Client: The target is the transcriptional regulator HTH-type FeoC domain-containing protein from Alteromonadales.

Target sequence: MILKALSDYIQTQQRVEEKDLLKHFRLKQSGLAPMIEILIAHGHIQKTINNRGENLPAQVFYSWKEVKVIPMTAVI

Starting minibinder: SEGLDAYDAIEIDDPEVTALKKEIRRNYREIKDAGKRLGPKNMDKIDRIADRYVATIQRLMAVIEAKANG

Folding the sequences together gives this model.
């Protein structure tokens, strides 16, 4: 089960860079994208982007959250 | 949608490669559509679609590798 395998790997690593995730599963970014979107929506995986400056490519990280990260709705 | 550019960019004039690219795009759309209605009851179904999707990607890459070596 690939979605479970992805989720379990990120949980074990706690935080993983996208390029290392792609290497481990032997996927291209475009192949990973729809599956990782499902996992983020499920609520345990958070995507963060580290912008390193104008002339450097951004780094993409996926982190495991023990408590589901639910999008905050307007609090009013 | 543009999310499959790396696989779509593969230009091999071969009926099997063409069929595999089409199947990958169909599976991609199924995952995207299933994700719009994500719930606890359908995660196993989505995981089965994702298994088929990755298997098709892996088959495409194997076919390409065999043609490059062969």

Consultant: Every structure and binding outcome here is computed, not measured.

Client: The first step is Q58H, in the binder's second helix, where Gln58 has no steady target contact. How does the variant compare with the start?

Consultant: It is predicted to bind better and becomes the working design. His58 hydrogen-bonds to the backbone of target Phe25 and Arg26 and rests against Arg26, while binder Val54 and Ile57 gain contact with target Leu27. The ring probably anchors this part of the helix.

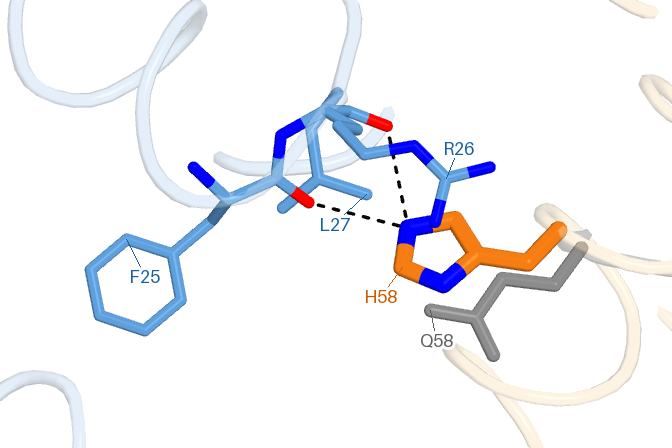
Q58H near target Phe25, Arg26 and Leu27, with the old side chain gray, the new one orange and target residues blue. These views use one predicted model apiece and draw its polar contacts as dashes; the text counts only contacts that most of the models share.

Client: Binder Ile31, in the first helix, lies against target Pro34 and Ile38. Is binding worse after I31L?

Consultant: No, predicted binding is about the same, so Ile31 stays. Leucine touches the same two residues, although a few contacts elsewhere drop away. This hydrophobic patch seems to accept either shape.

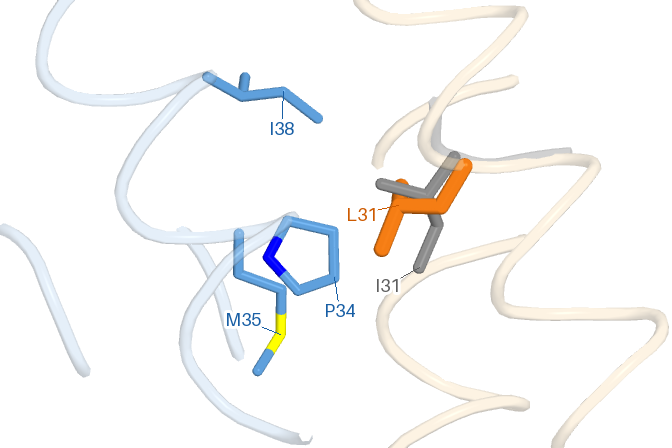
I31L beside target Pro34, Met35 and Ile38.

Client: In the binder's second helix, Tyr53 covers target Gly31, Pro34 and Met35 and hydrogen-bonds to the Gly31 backbone. Does Y53T make a better binder?

Consultant: No, a far poorer one in the prediction. Threonine reaches only target Met35, and binder Lys32 loses its salt bridge to target Glu37. Binder Tyr28 picks up target Gly31, but that apparently cannot replace a broad ring at position 53.

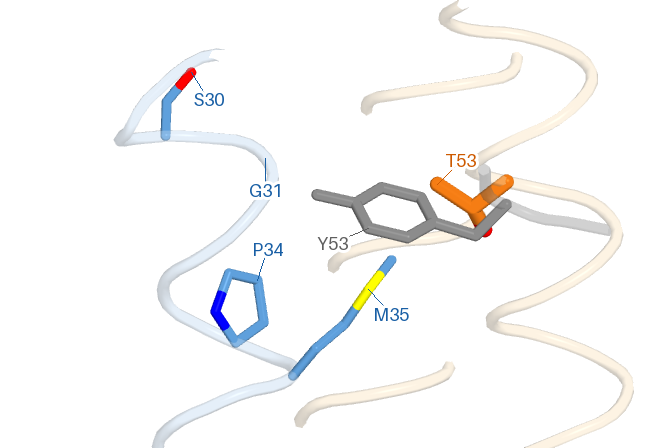
Y53T with target Ser30, Gly31, Pro34 and Met35.

Client: If that same tyrosine becomes leucine, Y53L, which way does binding move?

Consultant: Sharply downward, the predictions say. Leucine only grazes target Gly31 and Pro34, and the same salt bridge goes. Hydrophobicity alone seems insufficient: glycine leaves the target helix exposed, which probably suits a flat ring better than a branched chain.

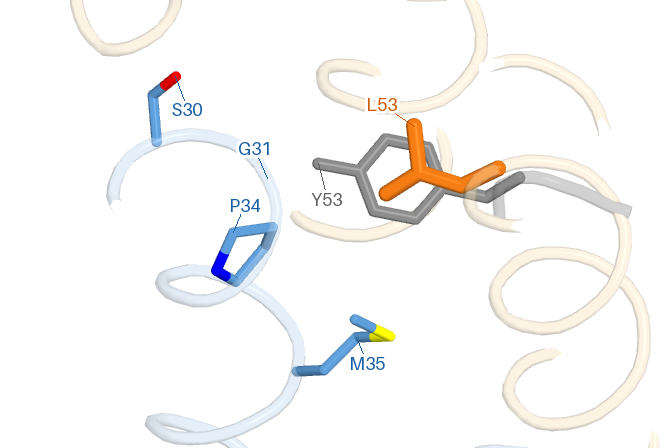
Y53L with target Ser30, Gly31, Pro34 and Met35.

Client: Binder Tyr28, in the first helix, leans on target Pro34. How does Y28R compare with the working design?

Consultant: It comes out ahead in predicted affinity and is carried forward. Arginine keeps the proline contact. Binder Ala6 gains a backbone hydrogen bond to target Ser30, and binder Met61 meets target Lys28, though the salt bridge to target Glu37 is lost. A flexible side chain may let the surrounding interface settle better.

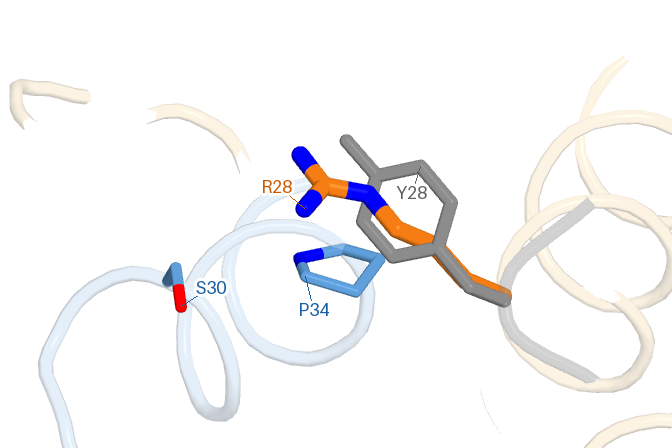
Y28R near target Ser30 and Pro34.

Client: Ile57, in the binder's second helix, touches target Leu27. Is binding worse after I57W?

Consultant: Yes, it is modelled as far worse. Tryptophan contacts target Lys28 and Gly31 instead. Binder Ala6 loses its contact with that lysine, and binder Tyr7 loses both its hydrogen bond to the lysine's backbone and its glycine contact. The bulky ring probably crowds out the binder's N-terminal loop.

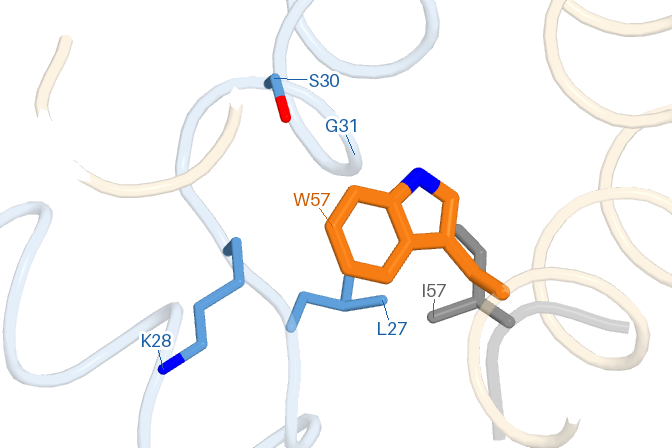
I57W among target Leu27, Lys28, Ser30 and Gly31.

Client: Gly35, in the binder's first helix, just brushes target Ile38. Is the G35L version a better binder?

Consultant: No, it is expected to be poorer. Leucine does settle against target Ile38, but binder Lys32, Leu38 and Met61 lose target Pro34, His42 and Lys28, respectively. Making room for it may shift the binder.

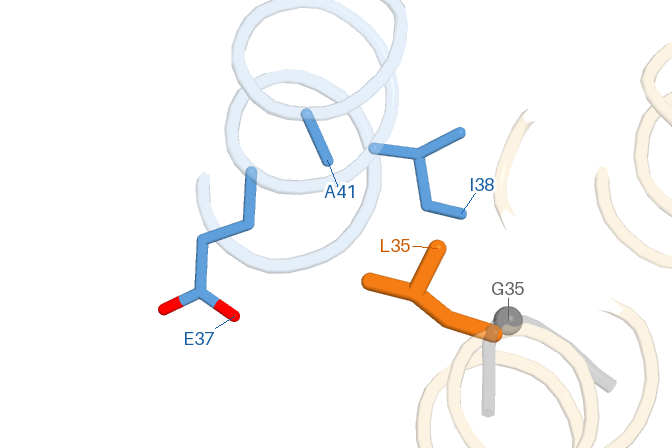
G35L facing target Glu37, Ile38 and Ala41.

Client: Met61, in the binder's second helix, rests on target Lys28. Where would M61I take binding?

Consultant: Probably nowhere; the prediction stays flat, and Met61 remains. Isoleucine gives up the lysine and only skims target Arg26, suggesting that the methionine contact contributes little.

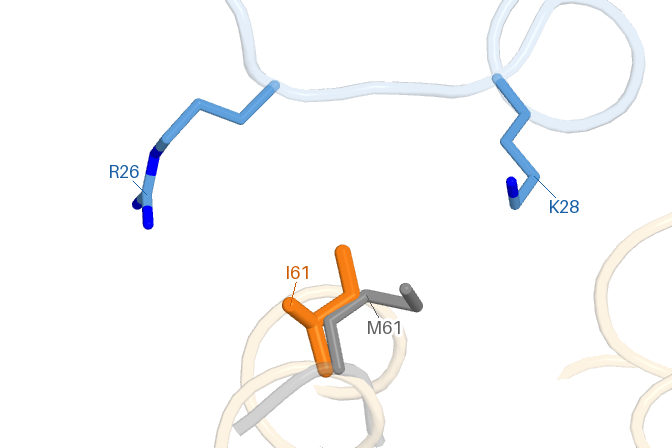
M61I near target Arg26 and Lys28.

Client: Asp5, in the binder's N-terminal loop, hardly reaches target Ser30. How does D5Y compare?

Consultant: Its computed affinity falls short of the working design's. Tyrosine makes fuller contact with the serine, while binder Met61 loses target Lys28. Those contacts do not readily explain the decline.

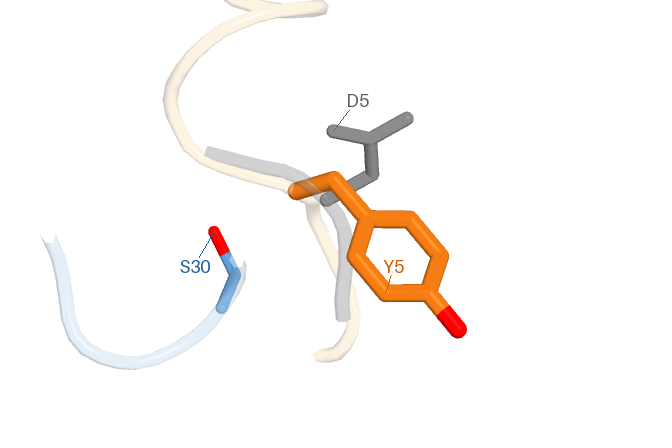
D5Y beside target Ser30.

Client: Back at binder Gly35, with its faint touch on target Ile38, does G35P weaken binding?

Consultant: No, modelled binding is about the same, and glycine stays. Proline meets target Ile38, and binder Arg28 and Tyr53 gain hydrogen bonds to the target Ser30 backbone, while binder Leu38 and Ile46 lose contacts. Gains may offset losses, and compact proline may fit more easily than leucine.

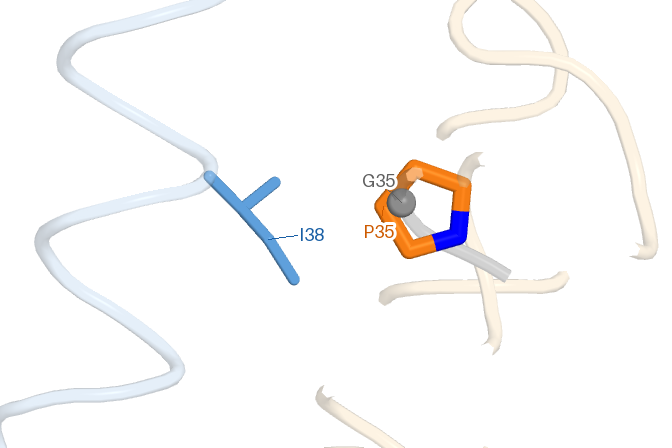
G35P beside target Ile38.

Client: Binder Glu2 sits in the N-terminal loop with no lasting target contact. Is E2M an improvement?

Consultant: No, the two are predicted to be on par, so Glu2 stays. Methionine finds no steady partner either, which is probably why the mutation matters little.

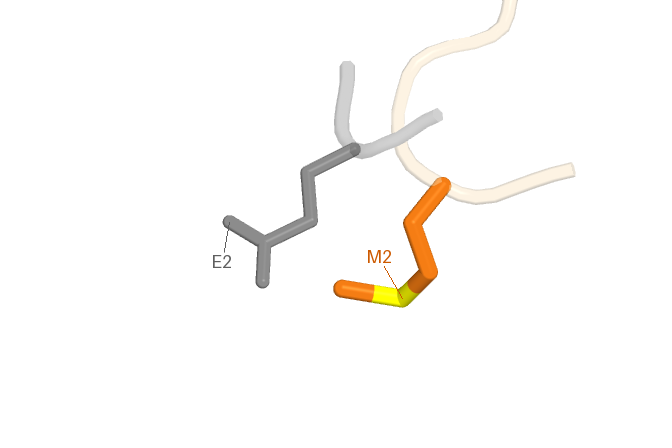
E2M with the old binder laid onto the new pose and no target residue close enough to draw.

Client: In the binder's second helix, Ile46 touches target Leu3 and Ile38, and Ala50 touches target Leu3 and Met35. Which way does binding go with I46V and A50Y together?

Consultant: Steeply downward, by prediction. No reliable bound arrangement emerges, so there are no new contacts to describe. Tyrosine may overfill the alanine's space, and valine may weaken the packing, but their effects cannot be separated.

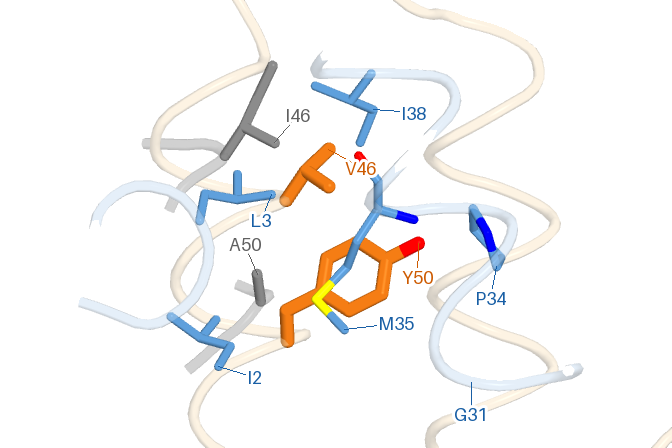
I46V and A50Y with target Ile2, Leu3, Gly31, Pro34, Met35 and Ile38.

Client: Binder Asp5 grazes target Ser30, while its loop neighbor Ala6 touches target Lys28 and bonds to that serine through its own backbone. How does D5S with A6E compare?

Consultant: It closely matches the working design in predicted affinity and is not kept. Binder Ser5 remains marginal, while Glu6 adds hydrogen bonds to target Ser30 and the backbone of Gln29 and Ser30. Such bonds may only repay the cost of taking polar groups out of water.

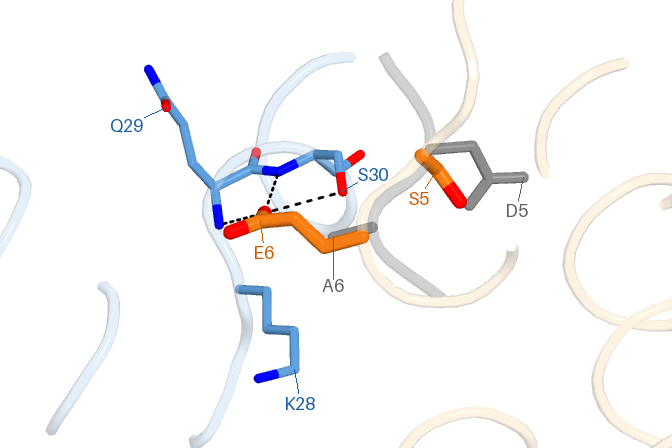
D5S and A6E near target Lys28, Gln29 and Ser30.

Client: In the binder's first helix, Ile24 has no stable target contact, and Ile31 meets target Pro34 and Ile38. Is binding worse after I24Y plus I31L?

Consultant: No, it is predicted to be better, and both join the working design. Tyr24 lightly touches target Ser30 and Gly31, and Leu31 keeps isoleucine's partners. Binder Asp5 and Arg28 gain contacts with target Ser30, and binder Pro40 with target His42, while binder Leu38 and Met43 lose some packing. I31L alone is neutral in an earlier design, which points to Tyr24 or the combination, but I24Y is not tested alone.

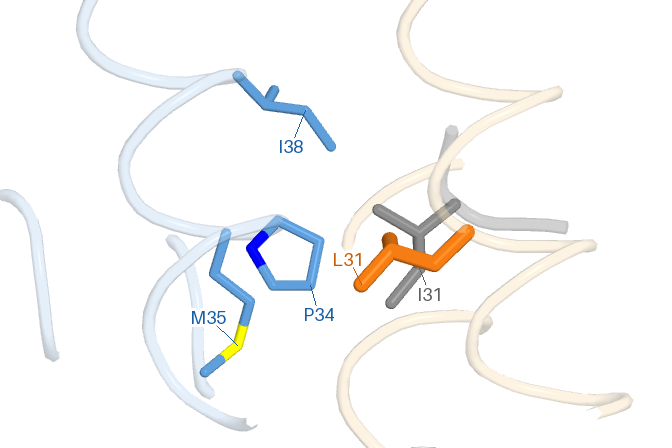
I31L, one of the paired mutations, beside target Pro34, Met35 and Ile38.

Client: Binder Asp5 now touches and hydrogen-bonds to target Ser30, and Val54, in the second helix, sits against target Ile2 and Met35. Do D5Q and V54W make a better binder?

Consultant: No, a poorer one, as modelled. Gln5 scarcely reaches the serine, and Trp54 keeps target Ile2 but loses Met35. Binder His58 also loses its hydrogen bonds to target Arg26. Tryptophan may push the helix out of position, though either mutation could be responsible.

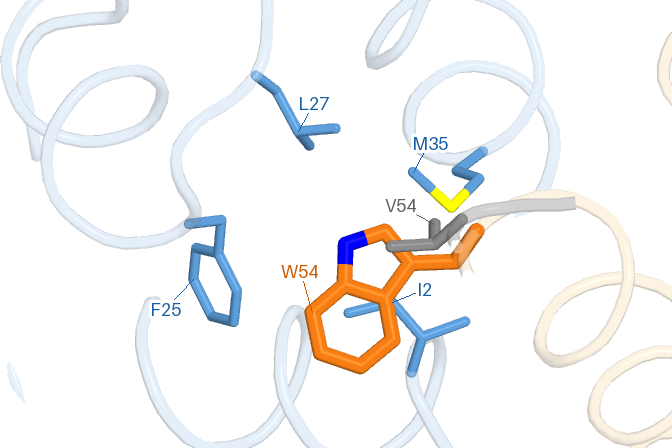
V54W among target Ile2, Phe25, Leu27 and Met35.

Client: Binder Tyr53 still covers target Gly31, Pro34 and Met35 and bonds to the glycine's backbone. Which direction would Y53F move binding?

Consultant: Most likely neither; predicted binding holds level, and tyrosine stays. Phenylalanine loses the hydrogen bond but keeps all three packing partners. Set beside threonine and leucine, this suggests that the aromatic ring matters much more than the hydroxyl.

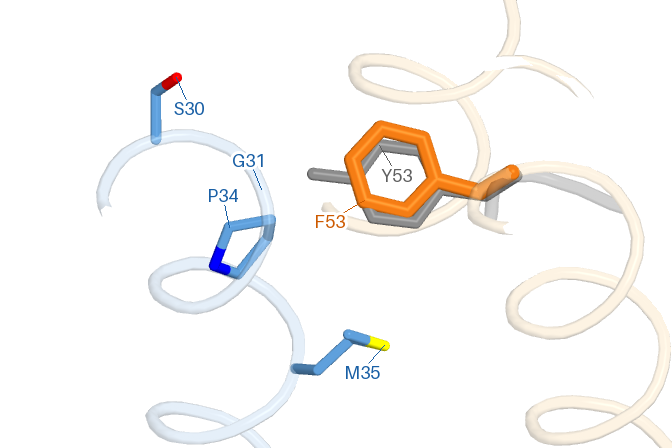
Y53F with target Ser30, Gly31, Pro34 and Met35.

Client: Binder Leu4, in the N-terminal loop, has no regular partner on the target. How does L4P compare?

Consultant: Computed binding is much the same, so Leu4 remains. Proline makes no steady contact either, and the loop apparently tolerates its stiffer backbone.

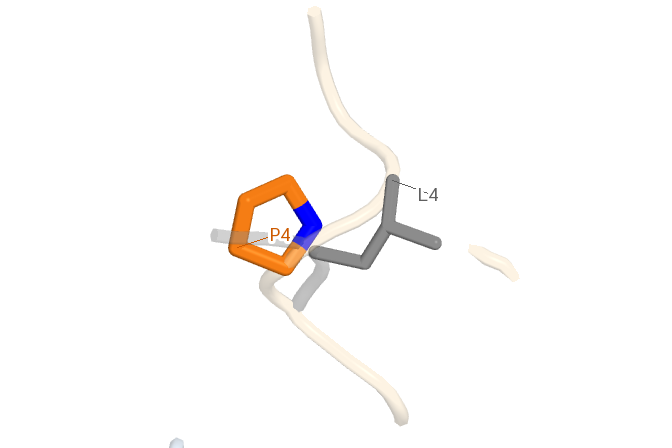
L4P, with no target residue near enough to draw.

Client: Binder Met61 still lies against target Lys28. Is binding worse after M61E?

Consultant: No, it is expected to be about equal, and the mutation is not kept. Glutamate forms a salt bridge with that lysine, while binder His58 loses a hydrogen bond to target Arg26. The two may cancel, and salt bridges exposed to water often add little.

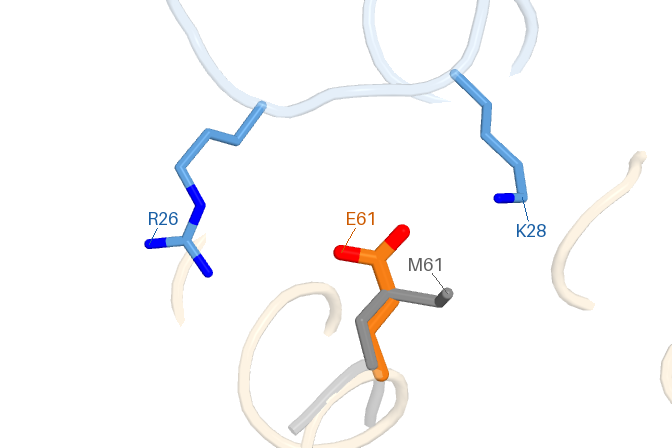
M61E near target Arg26 and Lys28.

Client: With binder Tyr53 on target Gly31, Pro34 and Met35, and binder Val54 on target Ile2 and Met35, is Y53T plus V54M better?

Consultant: No, it is predicted to bind worse. Thr53 retains only target Met35, while Met54 reaches target Ile2, Phe25 and Leu27. The missing ring is the likely cost. Methionine may soften it, but the larger drop with Y53T alone comes from a different working design.

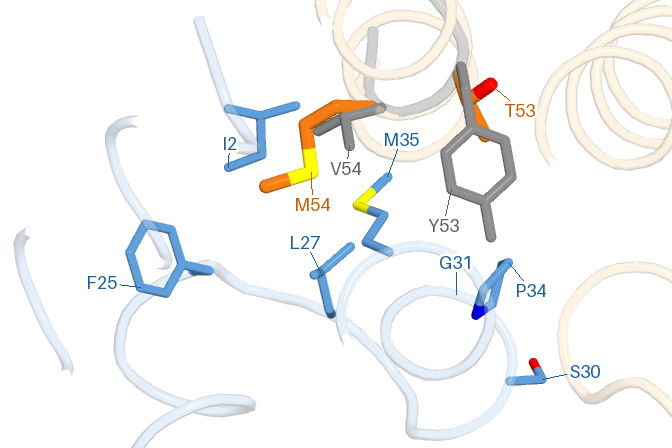
Y53T and V54M with target Ile2, Phe25, Leu27, Gly31, Pro34 and Met35.

Client: Which design is best overall?

Consultant: The one carrying I24Y, Y28R, I31L and Q58H. It is predicted to bind far better than the start, with a confidently modelled interface.

Its sequence: SEGLDAYDAIEIDDPEVTALKKEYRRNRRELKDAGKRLGPKNMDKIDRIADRYVATIHRLMAVIEAKANG

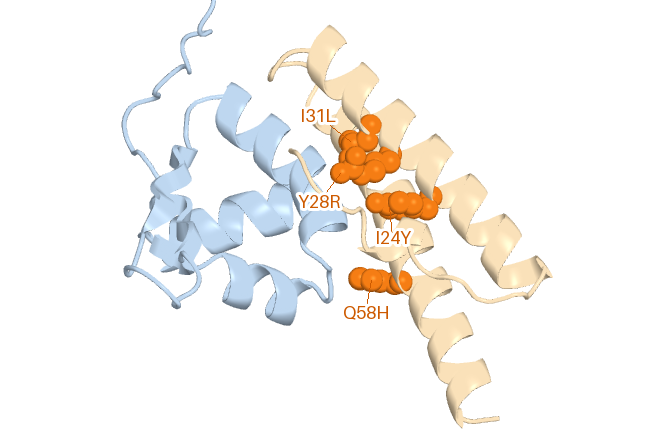
The whole final complex, with the target pale blue, the binder pale orange and side chains that differ from the start as orange spheres.

Client: What does this target want from a binder?

Consultant: The predictions favor an aromatic ring at binder position 53, tyrosine or phenylalanine, over target Gly31, Pro34 and Met35. They also favor histidine at 58 to bond with the backbone of target Phe25 and Arg26, arginine at 28 beside target Ser30 and Pro34, and tyrosine at 24 paired with leucine at 31.

Modest hydrophobic side chains, binder Ile46, Ala50, Val54 and Ile57, cover target Ile2, Leu3, Leu27, Met35 and Ile38. Binder Asp47 and Asp51 hydrogen-bond to the target's N-terminal backbone, and binder Tyr7 to the backbone of target Lys28, though no mutation tests those three. Binder positions 2, 4 and 61 tolerate the substitutions tried.

The predictions argue against losing the ring at 53, and against tryptophan at 57, leucine at 35 or tyrosine at 5. Large rings at 50 and 54 are also suspect, although each appears only in a pair. Added bulk seems a poor trade when it displaces contacts the binder already makes.